Researcher: Which surface does this nanobody cover on its target, a VOC domain-containing protein? Residues are numbered sequentially along each chain, without an antibody numbering scheme.

Target: MTGTTGSTGSTNAGPANPGSGPVGALGTVAFDCPDPRALGEFYAAVLGGKLAIDDDEADWVDLHLDGGRRLSFQQAQDWAPPTWPGGDRPQQAHVDVEVPDLDAAEKRVLALGARKTEYQPGTTFRVFLDPVGHPFCLCAC

Starting nanobody: QLQLVESGGGLVQAGGSMRLSCAASRNIGKYDMGWHRQAPGKQRELVAKIYGDITDYADSVKGRFTISRDNTKNTVYLQMNSLKVEDTAVYYCAAILPGSLNQYWGQGTQVTVSS

A model of the two together, with the target as the first chain:
Amino acid sequence: MTGTTGSTGSTNAGPANPGSGPVGALGTVAFDCPDPRALGEFYAAVLGGKLAIDDDEADWVDLHLDGGRRLSFQQAQDWAPPTWPGGDRPQQAHVDVEVPDLDAAEKRVLALGARKTEYQPGTTFRVFLDPVGHPFCLCAC
Amino acid sequence: QLQLVESGGGLVQAGGSMRLSCAASRNIGKYDMGWHRQAPGKQRELVAKIYGDITDYADSVKGRFTISRDNTKNTVYLQMNSLKVEDTAVYYCAAILPGSLNQYWGQGTQVTVSS
Repeated sequence: MTGTTGSTGSTNAGPANPGSGPVGALGTVAFDCPDPRALGEFYAAVLGGKLAIDDDEADWVDLHLDGGRRLSFQQAQDWAPPTWPGGDRPQQAHVDVEVPDLDAAEKRVLALGARKTEYQPGTTFRVFLDPVGHPFCLCAC
Repeated sequence: QLQLVESGGGLVQAGGSMRLSCAASRNIGKYDMGWHRQAPGKQRELVAKIYGDITDYADSVKGRFTISRDNTKNTVYLQMNSLKVEDTAVYYCAAILPGSLNQYWGQGTQVTVSS
């Protein structure tokens, strides 16, 4: 892998064979939604961080988290939420939110517009839907 | 892939007892384990769950059903006492890792309580 001057959190390595090491670095994980700004504001309240908006119409919103991590929200035409548990549109990915106190965290996410699912299979975690229907978990760690 | 196989179902008279077993294909110590049931024409419902030593039960079965596990045998049990006709259902074993949204399911075992 040939070395380059890093500017985005990569450590510099000297010249190396191409095809050695990872293909690239994680940029973001993006969720589809009908309103990226509104959903971004929800996750900013849950996780912290700073929202960044690519354009005036906000069809893409980034949430910059500590440690250089990023979540993003992309506008989707004909939005329909995933189904859970089971169903015709199974969820493919979700956010785990680590919290010190499940009861306190639950009250806070409900106040922010999440909904608790009736089906709760876990003991140390609880399942919620975000305001647009993506399932996510609060986890006591 | 974790596989779950239920056994122990069958026909029992009201007031009777039955124990269901759920054999897992690997160690189950990390999982929330649970029993669910689905009566004809009804939605599947969680009946009992166990994680470590912590148990929880649906109101309809509290005091009558006991969930337990034997990690050395990779097996979860549901002891059902004082059975009622309304307990008639297919009973399913399920396993889920903490924080996961994806569950492993068994094939189910029929329990029929006759009056």

Modeller: It covers a largely hydrophobic patch of strands and the loops beside it, including the target's stretch from Tyr119 to Thr124. All structures and binding effects here are computed rather than measured, and may be mistaken.

Researcher: With the starting nanobody as the current lead, what does asparagine in place of Asp32 do in CDR1?

Modeller: Computed binding goes down. Asp32 lies against the target's Gly122 and hydrogen-bonds to the backbone and side chain of Thr123. Asparagine keeps the shape without the charge, but this mutant cannot be placed reliably, so its contacts are unknown.

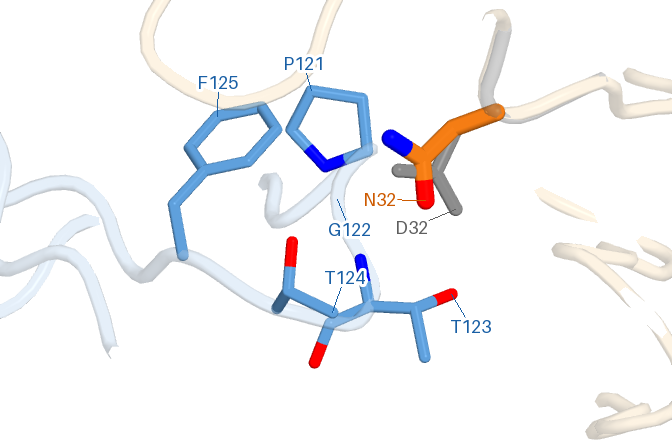
Asparagine in place of Asp32 near target Pro121 to Phe125, with the old side chain gray, the new one orange and the target blue. These views use one predicted model apiece and draw its polar contacts as dashes; a bond that most other predictions lack is treated as absent in the text.

Researcher: And glutamine in place of Ile54 in CDR2, with tyrosine in place of Pro98 in CDR3?

Modeller: The pair is predicted to bind worse. Ile54 rests on the target's Thr123, while Pro98 grazes Thr124 and Phe125. The new arrangement is uncertain, and either substitution could be responsible.

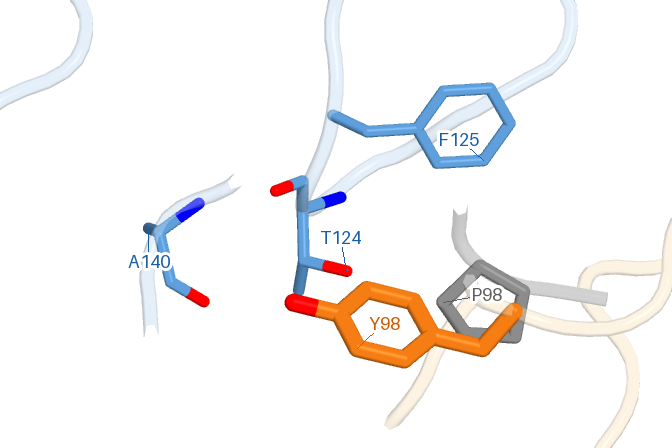
Tyrosine in place of Pro98, overlaid on the earlier pose near target Thr124 and Phe125.

Researcher: What about tryptophan in place of Pro98, alone?

Modeller: Predicted affinity falls, and no dependable pose emerges. Since proline makes so little contact, its value may lie in shaping CDR3, or the indole may lack room.

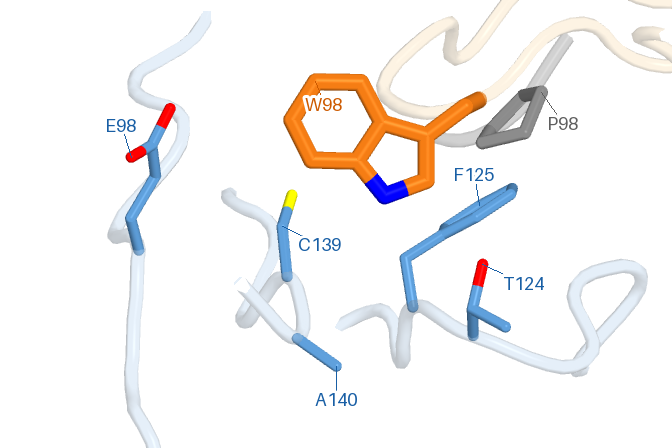
Tryptophan in place of Pro98, near target Thr124, Phe125 and Cys139.

Researcher: Serine in place of Ile54, plus valine in place of Gln103 in CDR3?

Modeller: Together they are predicted to weaken binding. Gln103 hydrogen-bonds to the target's Tyr119 and leans on it and Pro121. Valine's side chain cannot make that bond, and serine offers Thr123 less surface, but the pose is unresolved and the effects cannot be separated.

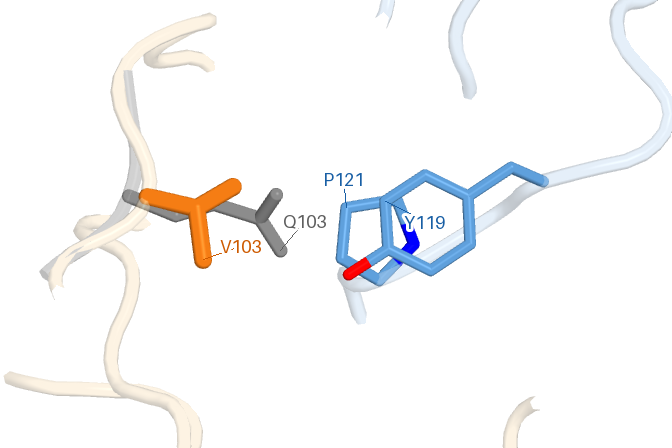
Valine in place of Gln103, overlaid on the earlier pose near target Tyr119 and Pro121.

Researcher: How does phenylalanine in place of Leu101 fare in CDR3?

Modeller: It is predicted to bind worse. Leucine nestles among the target's Trp84, Gln91, His94, Val127, Pro135 and Cys137, with its backbone hydrogen-bonded to Trp84. The mutant has no clear placement, perhaps because a flat ring fits this pocket poorly.

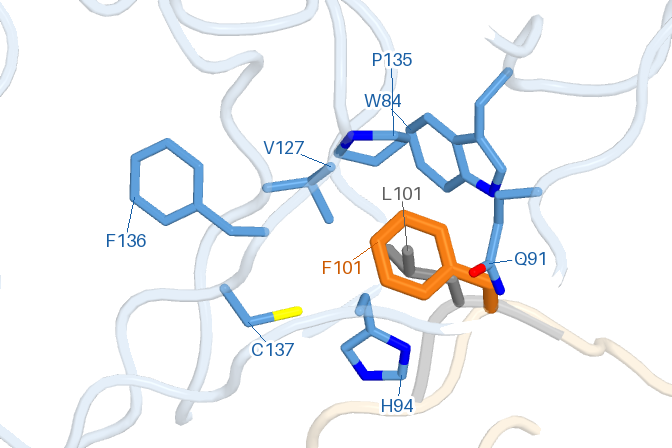
Phenylalanine in place of Leu101, near target Trp84, His94 and Val127.

Researcher: Tryptophan in place of Lys49, in CDR2?

Modeller: Computed binding drops. Lysine's amine donates hydrogen bonds to the target backbone at Gln120 and Gly122. Tryptophan's contacts are uncertain, but a rigid ring with a lone donor probably cannot bridge those carbonyls.

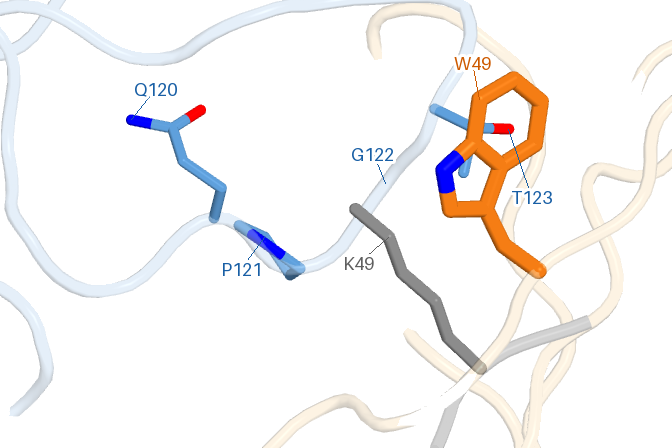
Tryptophan in place of Lys49, near target Gln120 to Thr123.

Researcher: What happens with lysine in place of Leu101?

Modeller: Predicted affinity falls. There is no trustworthy pose to inspect, though burying a charge in leucine's mostly nonpolar pocket is likely to be costly.

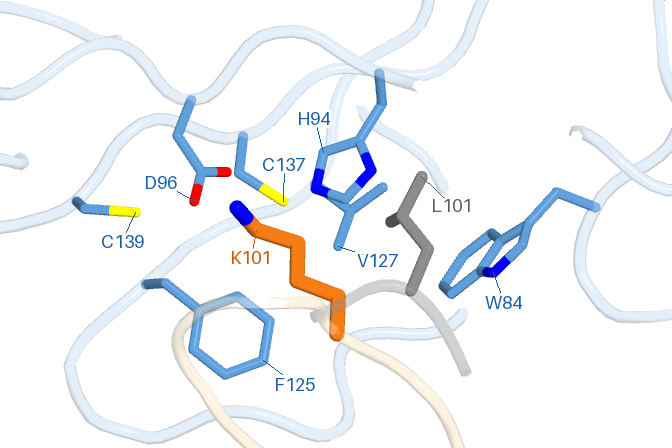
Lysine in place of Leu101, overlaid on the earlier pose near target Trp84, His94 and Asp96.

Researcher: And arginine in place of Gly99, also in CDR3?

Modeller: That is predicted to weaken binding. Glycine's backbone hydrogen-bonds to the target's His94. A long side chain may hinder that close approach, although the mutant's geometry is unsettled.

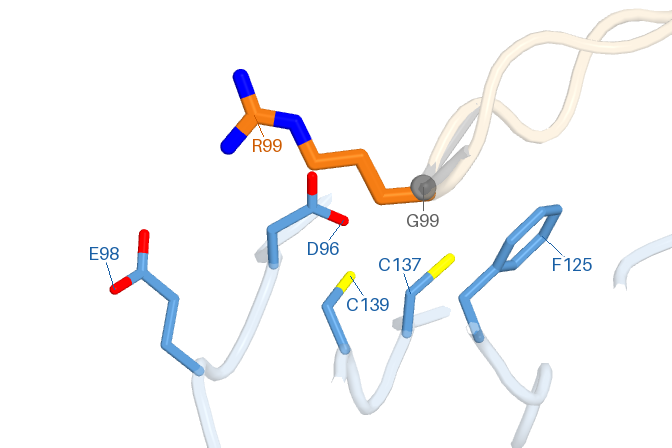
Arginine in place of Gly99, overlaid on the earlier pose near target Asp96, Glu98 and Phe125.

Researcher: Threonine in place of Ile54, with serine in place of Asn102 in CDR3?

Modeller: Computed binding goes down. Ile54's packing on the target's Thr123 and Asn102's hydrogen bond to Gln91 are both at stake. Without a reliable structure or separate mutants, neither takes the blame.

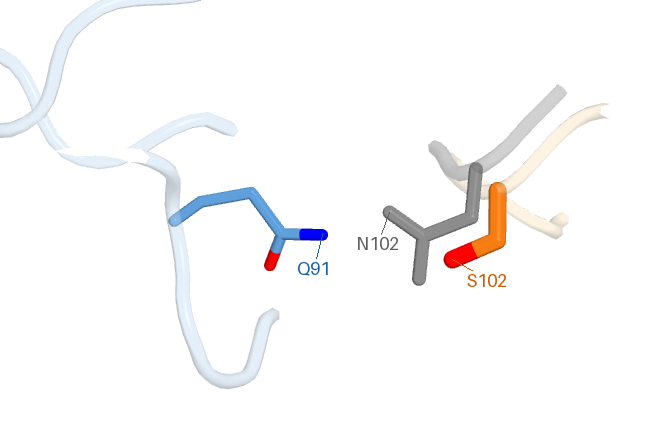
Serine in place of Asn102, near target Gln91.

Researcher: What does valine in place of Ile96 do, early in CDR3?

Modeller: The mutant is predicted to bind worse. Isoleucine sits against the target's Pro121 and Phe125. Valine is a carbon shorter and may not reach as well, but its placement is doubtful.

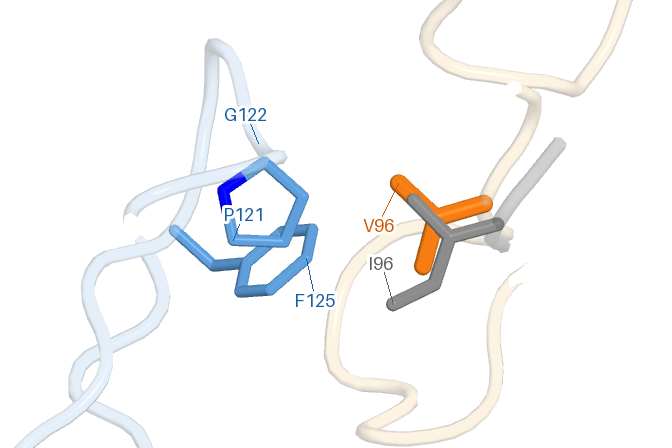
Valine in place of Ile96, near target Pro121, Gly122 and Phe125.

Researcher: And tryptophan in place of Ile96?

Modeller: Predicted affinity falls here too, with no clear pose. As both smaller and larger residues lose, the space by the target's Pro121 and Phe125 seems sized for isoleucine. The starting nanobody remains the current lead.

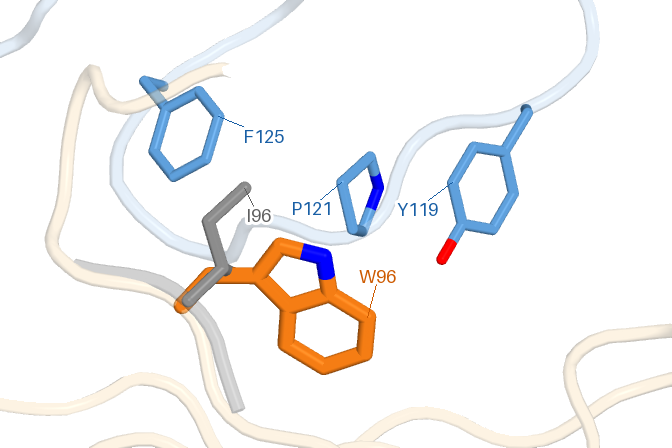
Tryptophan in place of Ile96, near target Tyr119, Pro121 and Phe125.

Researcher: Glycine in place of Tyr51 in CDR2, with arginine in place of Ser100 in CDR3?

Modeller: Computed binding goes up, and both carry forward into the current lead. Tyrosine rests on the target's Thr123 and Thr124, whereas glycine hydrogen-bonds to Thr123 through its backbone. The binder's Lys49 gains packing on Thr123, while Asp32 loses its packing and side-chain bond there. Arg100, like serine, only brushes the target. The contacts point toward glycine, but this pair cannot establish that.

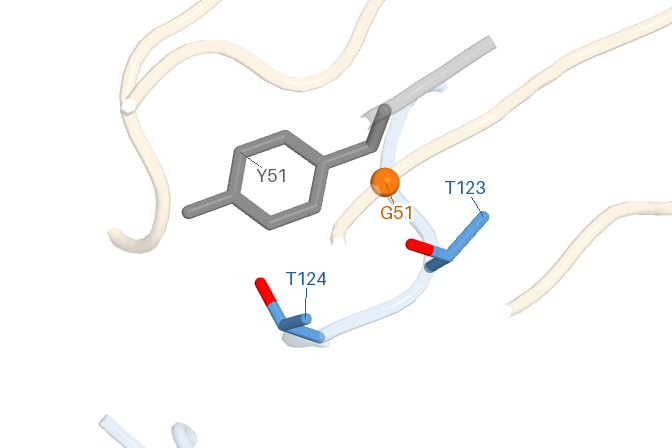
Glycine in place of Tyr51, near target Thr123 and Thr124.

Researcher: On that background, what about valine in place of Leu101?

Modeller: Predicted affinity falls sharply, and the complex becomes uncertain. Valine is hydrophobic, but probably too short to fill the target's pocket around Trp84 and Val127. With phenylalanine and lysine, it suggests that both leucine's shape and its nonpolar character matter.

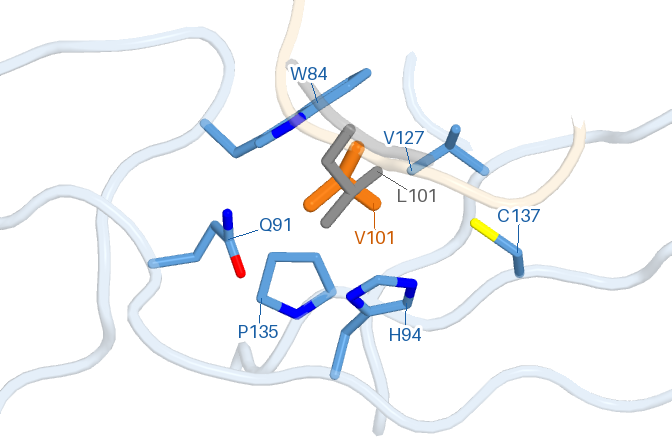
Valine in place of Leu101, near target Trp84, Val127 and Pro135.

Researcher: How does asparagine in place of Asp32 fare in the current lead?

Modeller: It is predicted to strengthen binding, and is kept. Asn32 preserves aspartate's contacts with the target's Gly122, Thr123 backbone and Thr124, adding packing on Phe125 and a bond to the Thr123 side chain. The binder's Ile54 also gains a backbone bond to Thr123. The same substitution loses in the starting nanobody, so removing Tyr51 may create a setting that suits an amide, which both donates and accepts hydrogen bonds.

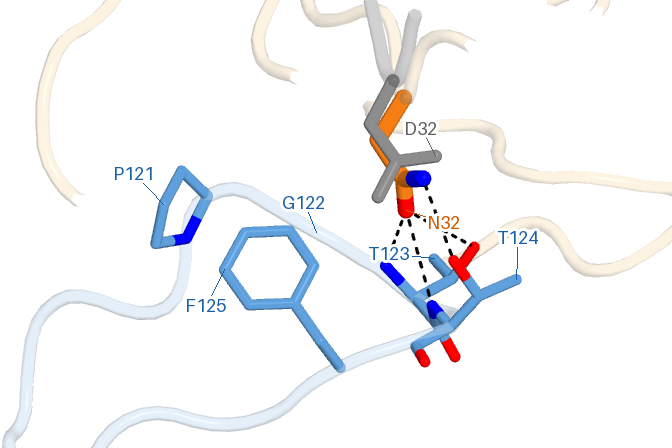
Asparagine in place of Asp32, near target Gly122, Thr123, Thr124 and Phe125.

Researcher: Alanine in place of Thr55, in CDR2?

Modeller: Computed binding is essentially unchanged. Neither residue makes lasting contact with the target, and the current lead keeps threonine.

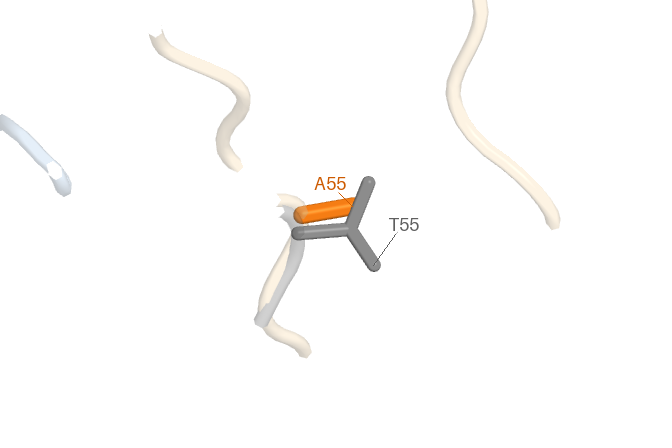
Alanine in place of Thr55, with no target residue close enough to draw.

Researcher: And alanine in place of Gly51?

Modeller: This mutant is predicted to bind far worse. Glycine's backbone bonds to the target's Thr123, and with alanine no convincing pose remains. Even a methyl group may crowd that approach or restrict the backbone shape it requires.

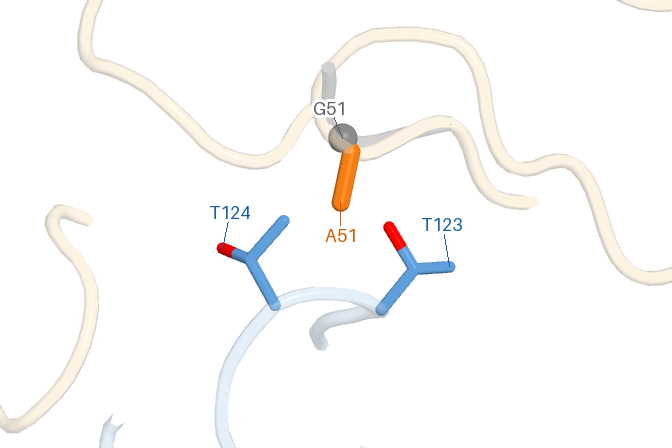
Alanine in place of Gly51, overlaid on the earlier pose near target Thr123 and Thr124.

Researcher: Leucine in place of Gly51?

Modeller: Computed binding goes down. The nanobody sits differently, and leucine has no persistent contact to replace the bond to the target's Thr123. Alanine costs more, so bulk alone is no explanation, and glycine's backbone freedom may be what counts.

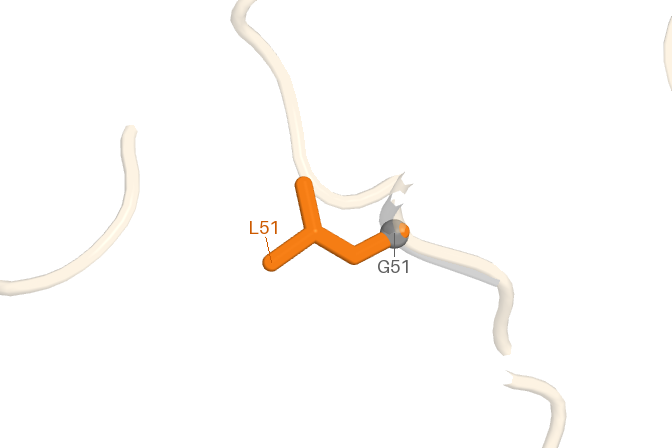
Leucine in place of Gly51, with the old binder overlaid on the new pose and no target residue close enough to draw.

Researcher: What about serine in place of Arg100, restoring the starting residue?

Modeller: Predicted affinity rises, making this the current lead. Both residues merely skim the target's His94, Phe125 and Cys137, and the binder's Pro98 loses packing on Phe125, so the contacts do not explain the gain. It does suggest that glycine drives the earlier paired improvement.

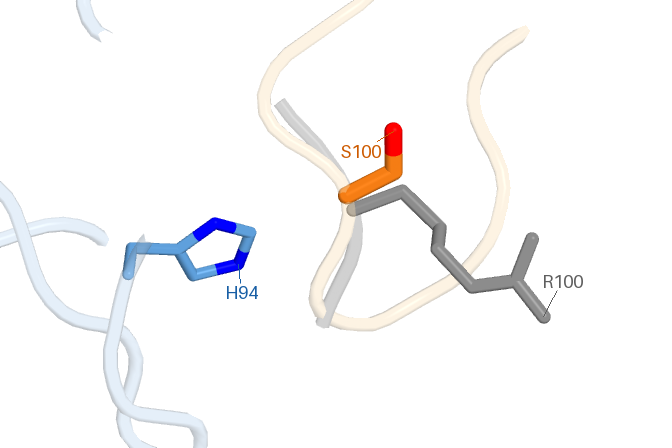
Serine in place of Arg100, near target His94.

Researcher: Which design is best overall?

Modeller: The one with asparagine in place of Asp32 and glycine in place of Tyr51, which is predicted to bind far better than the start: QLQLVESGGGLVQAGGSMRLSCAASRNIGKYNMGWHRQAPGKQRELVAKIGGDITDYADSVKGRFTISRDNTKNTVYLQMNSLKVEDTAVYYCAAILPGSLNQYWGQGTQVTVSS

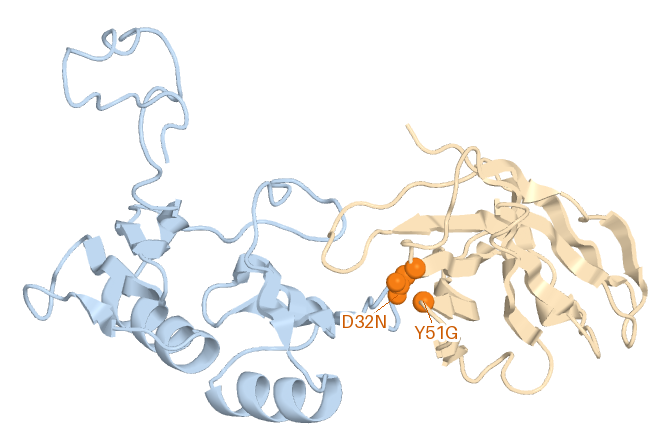
The final complex, with the target pale blue, the binder pale orange and the side chains that differ from the start as orange spheres.

Researcher: So what does this target want from a binder?

Modeller: The predictions favor close hydrogen bonding along the target's Gln120 to Thr124 loop, supplied by Lys49's amine, the backbones of Gly51 and Ile54, and an amide at 32 once Gly51 is present. The target's Tyr119 is held by Gln103 and the framework residues His36 and Leu46.

In CDR3, they favor closely fitted aliphatic side chains, with Leu101 in the pocket by the target's Trp84 and Ile96 against Pro121 and Phe125. Between these they prefer Pro98, Gly99 with its backbone bond to the target's His94, and a small serine at 100. They disfavor resizing the residues at 96 or 101, a charge at 101, aromatics at 49 or 98, arginine at 99 or 100, and adding a side chain at 51.